# An antibody Fv against a Dorea DUF3846 domain-containing protein

Target sequence: MKTLKITTNNEILIVDVDLNDYKSIKKELGGYAESVLTGVMHEYFKTSVLMLVDEEGLIKNLPINVVASHFYGYQIHGQVIAGDVIFAISLGENMTGFGERDSEQWMDKMLRDFPVLRRSRSNDSK

Starting Fv: VH: EVQLQQSGAELVKPGASVKLSCTASGFDSPFSNMHWVKQRPEQGLEWIGRINIKSGFTKYDPKFQGKATITADTSSNAAYLQLSSLTSEDTAVYFCARQYRSKLYWGQGTLVTVSS VL: DIVLTQSPASLAVSLGQRATISCRASESDDDDYDDRSHWYQQKPGQPPKLLIYRASNLASGIPTRFSGSGSRTDFTLTINPVEADDVATYYCQQNFGFTLAFGGGTKLEIK

Heavy- and light-chain residues carry the prefixes H: and L:, and unprefixed residues belong to the target. Numbering is sequential along each chain and follows no antibody scheme. All structures and binding outcomes here are in silico predictions, scored by a model and never measured.

The site centred on a strand running from Ala33 to Val36, with Leu50, Val53 and Met95 offering hydrophobic surface nearby. The heavy chain covered much of this region and reached the loop residues Glu55, Glu56 and Glu93. The light chain faced Tyr32 and a helix bearing Tyr22, Lys23 and Lys26. Each step was compared with the current lead, initially the starting Fv.

## The aromatic contacts around Met95

Step 1 made L:F98Y in CDR-L3, where the phenylalanine rested against Tyr22, Ala33 and Met95. Predicted affinity decreased sharply. The variant could not be placed reliably on the target, so its contacts were unknown. The added hydroxyl may have lacked room or a hydrogen-bonding partner in this largely nonpolar spot.

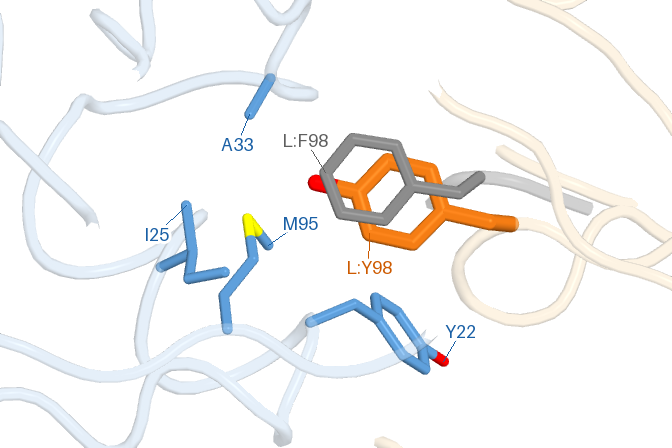
L:F98Y beside Tyr22, Ile25, Ala33 and Met95, with the old side chain gray, the new one orange and target residues blue. The close-ups each come from a single predicted structure, whose polar contacts are dashed; the text follows the consensus of the predictions, so the two can differ.

In step 2, H:F57E replaced the CDR-H2 ring that lay on Leu50 and Met95. The result was a large predicted loss, with no dependable model of the complex. Glutamate probably gave up the hydrophobic contact while bringing a charge that is costly to bury against leucine and methionine.

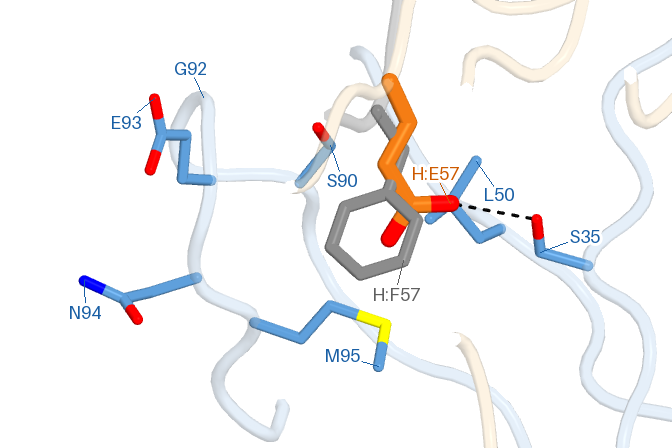
H:F57E with Ser35, Leu50, Glu93 and Met95 among the surrounding target residues.

## The Gly92 loop and Tyr22

Step 3 combined H:T58I/L:F96Y. H:Thr58 in CDR-H2 had only grazed Gly92 and Glu93, and L:Phe96 in CDR-L3 had marginal contact with Tyr32. Predicted binding was improved, and the double mutant became the current lead. H:Ile58 kept the same faint contacts, while L:Tyr96 settled against Tyr22. This step alone could not apportion the gain between them.

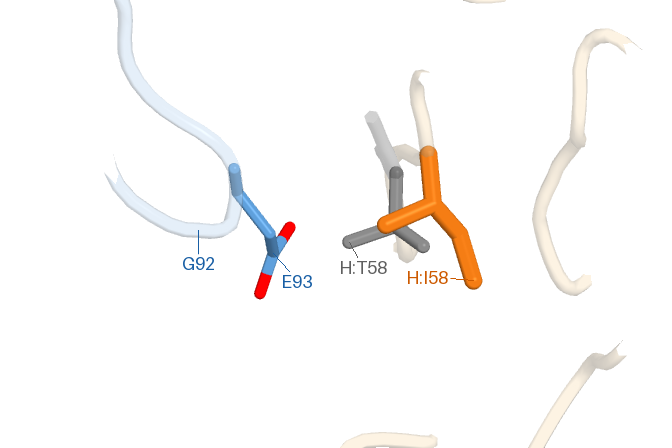
H:T58I next to Gly92 and Glu93.

Step 4 introduced L:G97D at a CDR-L3 glycine that just brushed Tyr22. The variant was inferior by the score and was dropped. L:Asp97 did make fuller contact with Tyr22, but a carboxylate is a poor partner for an aromatic face. The loop may also have relied on the backbone freedom of glycine.

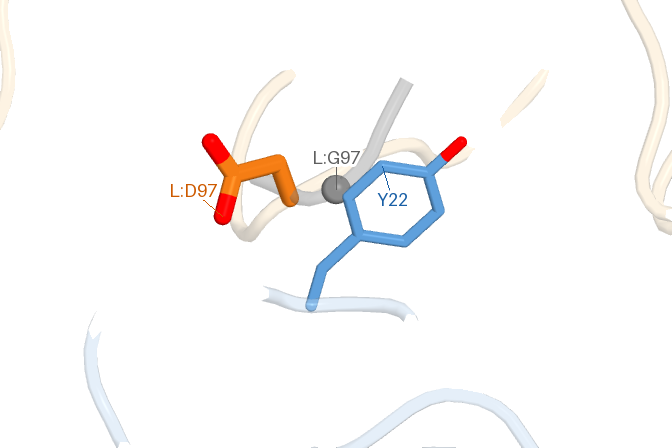
L:G97D beside Tyr22.

Step 5, L:Y96F, reverted the tyrosine that leaned on Tyr22. Predicted binding was essentially unchanged, and the current lead kept L:Tyr96. The restored phenylalanine had no consistent target contact, although L:Asp29 gained one with Lys23. Since this variant differed from the start only by H:T58I, the isoleucine appeared to account for the gain in step 3.

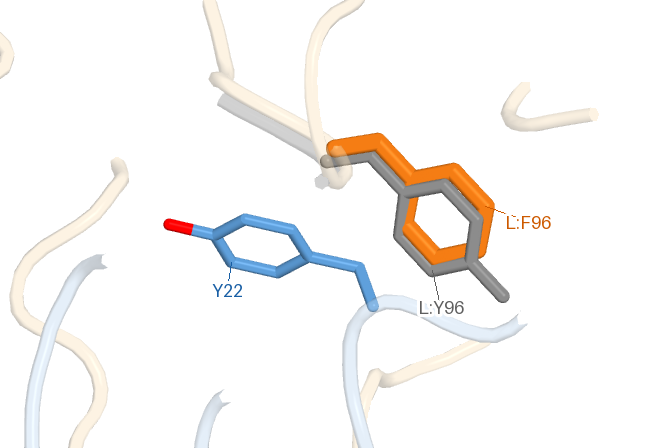
L:Y96F beside Tyr22.

## The central strand and its flanks

Step 6 made H:S55Y in CDR-H2. In the current lead, this serine hydrogen-bonded to Ser35 and sat against both Ser35 and Val36. Predicted affinity fell steeply, and no trustworthy binding arrangement emerged. A tyrosine was probably too bulky for a position so near the strand, and unlikely to reproduce the serine's hydrogen bond.

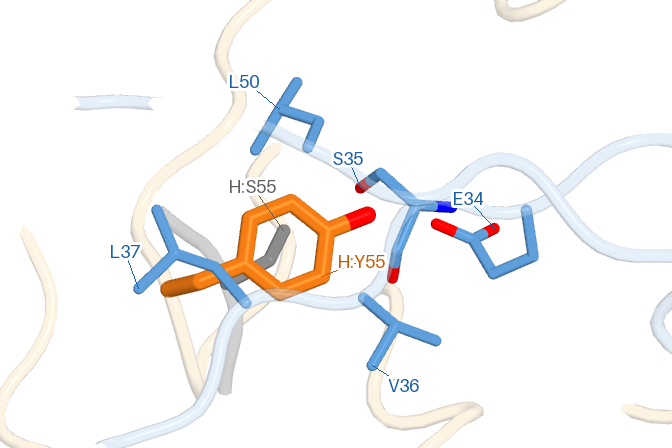
H:S55Y overlaid on the earlier design's pose, with Glu34, Ser35, Val36, Leu37 and Leu50.

In step 7, L:R36H changed a CDR-L1 arginine that lay against Tyr32, close to the like charge of Lys26. Predicted affinity stayed about level, so the arginine was retained. Histidine preserved the Tyr32 contact without the repulsion from Lys26, but L:Asp34 now approached Glu56. One unfavorable charge pairing may simply have replaced another.

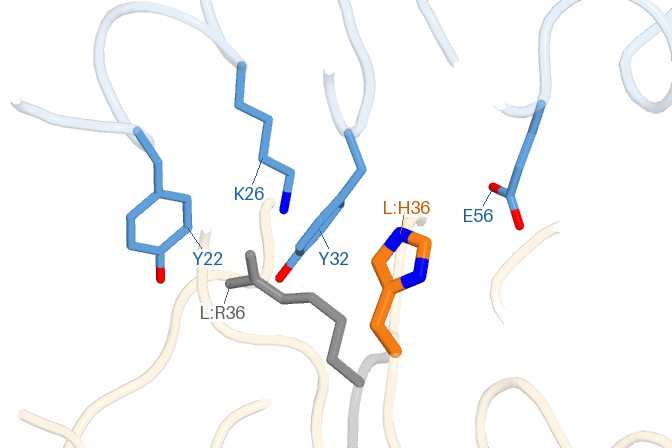
L:R36H among Tyr22, Lys26, Tyr32 and Glu56.

Step 8 placed H:S102D in CDR-H3, where the serine of the current lead made only glancing contact with Tyr32 and Glu55. Predicted affinity increased, and the mutation was carried forward. H:Asp102 had no persistent partner on the target, while L:Phe98 picked up contact with Tyr22. The local contacts did not explain the gain, though an indirect effect on how the loops sat was possible.

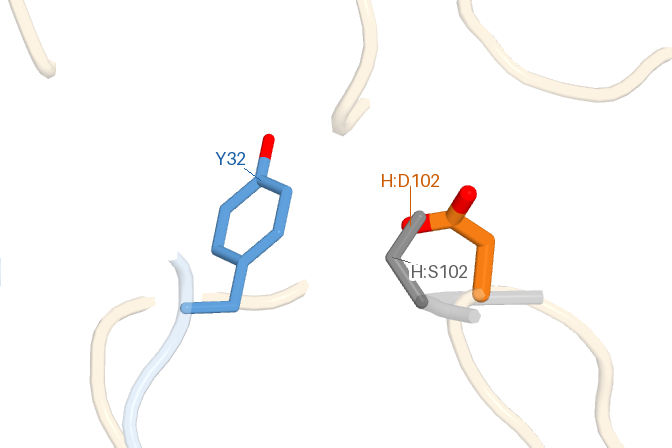
H:S102D shown with Tyr32.

## Glu34 and the surrounding contacts

Step 9 paired H:R50I/L:G97L. H:Arg50 in CDR-H2 formed a salt bridge with Glu34, and L:Gly97 lay at the edge of Tyr22. Predicted binding was greatly reduced, and the complex could not be modelled with confidence. Isoleucine could not supply the salt bridge, and leucine may have crowded CDR-L3, but the two effects were not separated.

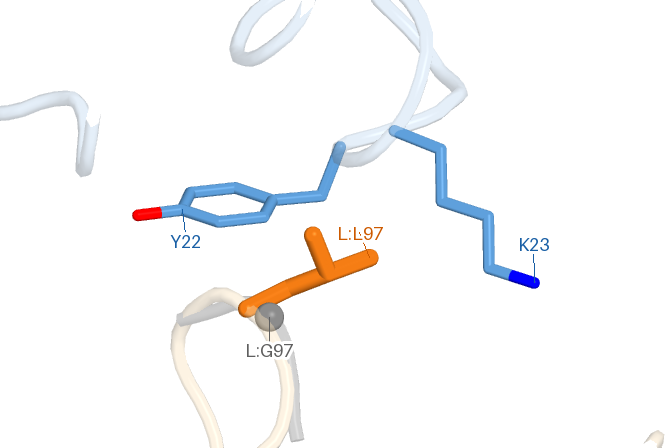
L:G97L overlaid on the earlier design's pose, near Tyr22 and Lys23.

Step 10 altered CDR-H1 with H:P30Y/H:N33D. The proline had rested on Tyr72, and the asparagine had hydrogen-bonded to Glu34. This pair was far inferior by the score. H:Tyr30 reached both Tyr72 and Gln79, whereas H:Asp33 put a negative charge next to Glu34. H:Phe31 also lost its contact with Glu55, and H:Asn52 its hydrogen bond to the Ser35 backbone. Charge repulsion was a plausible cause, though the tyrosine could have contributed.

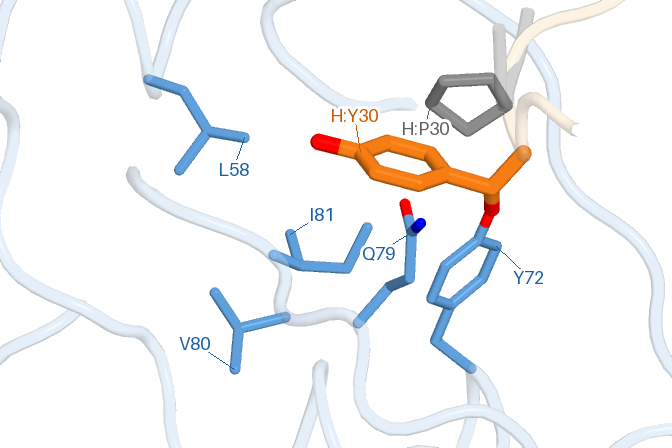
H:P30Y with Leu58, Tyr72, Gln79, Val80 and Ile81.

Step 11 made H:N33D/H:I58T, changing the asparagine bonded to Glu34 and the isoleucine that skimmed Gly92 and Glu93. A large predicted loss followed. H:Asp33 again sat near Glu34, H:Thr58 formed a backbone-to-backbone hydrogen bond with Gly92, and the Fv shifted on the target. Contacts appeared between H:Pro30 and Thr38, H:Phe31 and Val36, and H:Phe57 and Glu93. The two interactions lost elsewhere in step 10 disappeared again, as did the hydrogen bond from H:Ser55 to Ser35. The repeated pattern suggested that H:Asp33 was disruptive, although removing H:Ile58 probably cost something too.

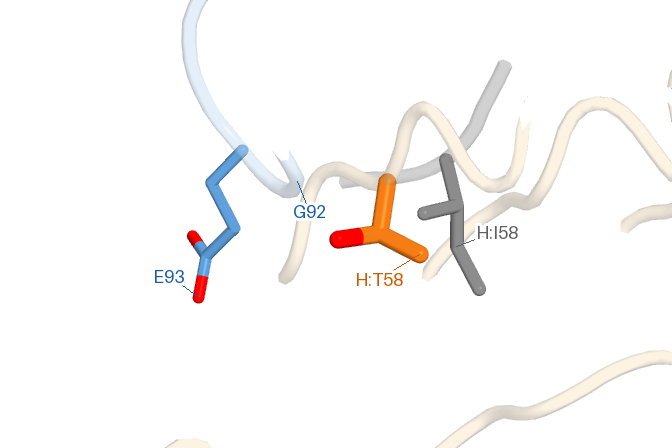
H:I58T next to Gly92 and Glu93.

In step 12, H:I58A alone shortened the side chain at the fringe of Gly92 and Glu93. Predicted affinity decreased. Alanine made the same slight contacts, so these offered no explanation. With isoleucine apparently preferred over both threonine and alanine, its larger hydrophobic side chain may have supported CDR-H2 within the antibody.

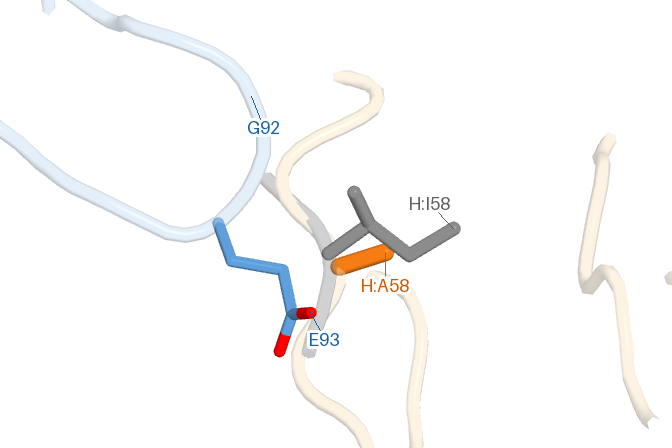
H:I58A next to Gly92 and Glu93.

Step 13 tested H:N33H at the asparagine that hydrogen-bonded to Glu34. Predicted binding was reduced, and the current lead stood. Histidine still hydrogen-bonded to Glu34 and also pressed against it. Keeping that bond was evidently not enough, perhaps because the ring fitted the space less well.

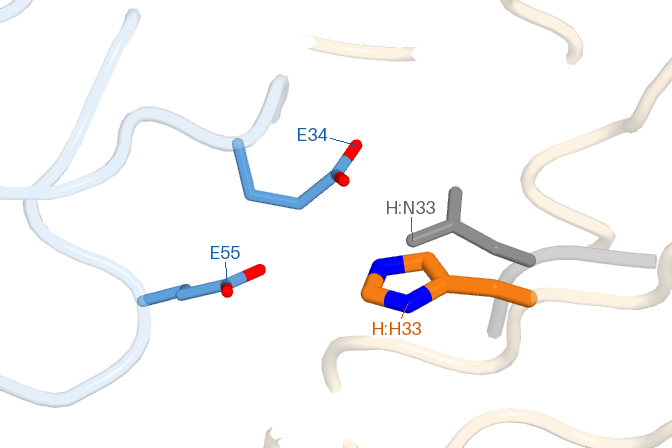
H:N33H beside Glu34 and Glu55.

Step 14 made H:N33V, exchanging the same Glu34-bonded amide for a small branched hydrocarbon. It gave a large predicted gain and became the current lead. H:Val33 lay against Glu34 without a hydrogen bond, while H:Arg50 and H:Asn52 provided the carboxylate with polar partners. A compact nonpolar residue may therefore have filled the space without the desolvation cost of asparagine, the bulk of histidine or the charge of aspartate.

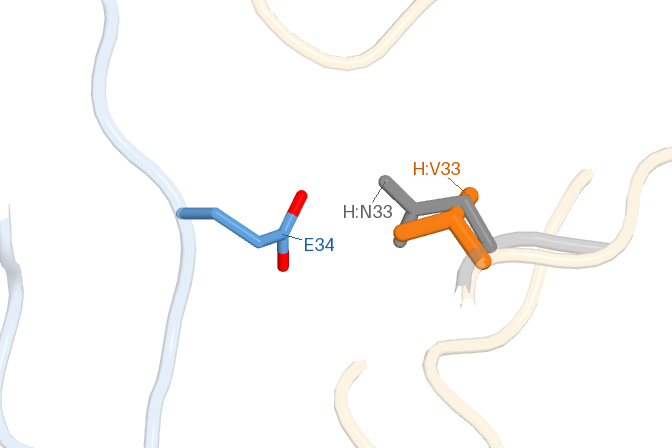
H:N33V beside Glu34.

## The whole interface

The best design carried H:N33V/H:T58I/H:S102D/L:F96Y. It was far superior to the start by the score, and its interface was modelled with confidence.

Final Fv: VH: EVQLQQSGAELVKPGASVKLSCTASGFDSPFSVMHWVKQRPEQGLEWIGRINIKSGFIKYDPKFQGKATITADTSSNAAYLQLSSLTSEDTAVYFCARQYRDKLYWGQGTLVTVSS VL: DIVLTQSPASLAVSLGQRATISCRASESDDDDYDDRSHWYQQKPGQPPKLLIYRASNLASGIPTRFSGSGSRTDFTLTINPVEADDVATYYCQQNYGFTLAFGGGTKLEIK

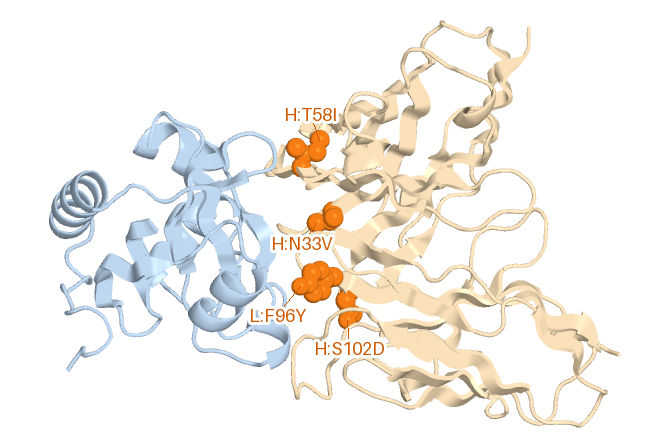
The final complex, with the target pale blue, the binder pale orange and side chains that differ from the start as orange spheres.

The predictions favored a binder that surrounded Glu34 with complementary side chains: a positive charge at H:Arg50, a hydrogen-bond donor at H:Asn52 and a compact hydrophobe at H:Val33. Of these, only the valine was supported by a single mutation. They also favored phenylalanine at H:Phe57 and L:Phe98, together covering Met95, Leu50 and Tyr22, and a small hydroxyl at H:Ser55 against Ser35.

At the margins, H:Ile58 and H:Asp102 improved predicted binding with little direct contact, even though the aspartate lay near Glu56 in the final model. L:Gly97 was best left alone, while L:Tyr96 tolerated phenylalanine and L:Arg36 tolerated histidine.

The predictions argued against an acidic residue facing Glu34, added polarity around Met95, and bulky rings in place of H:Ser55 or H:Val33. An extra contact or hydrogen bond did not by itself signal a predicted gain.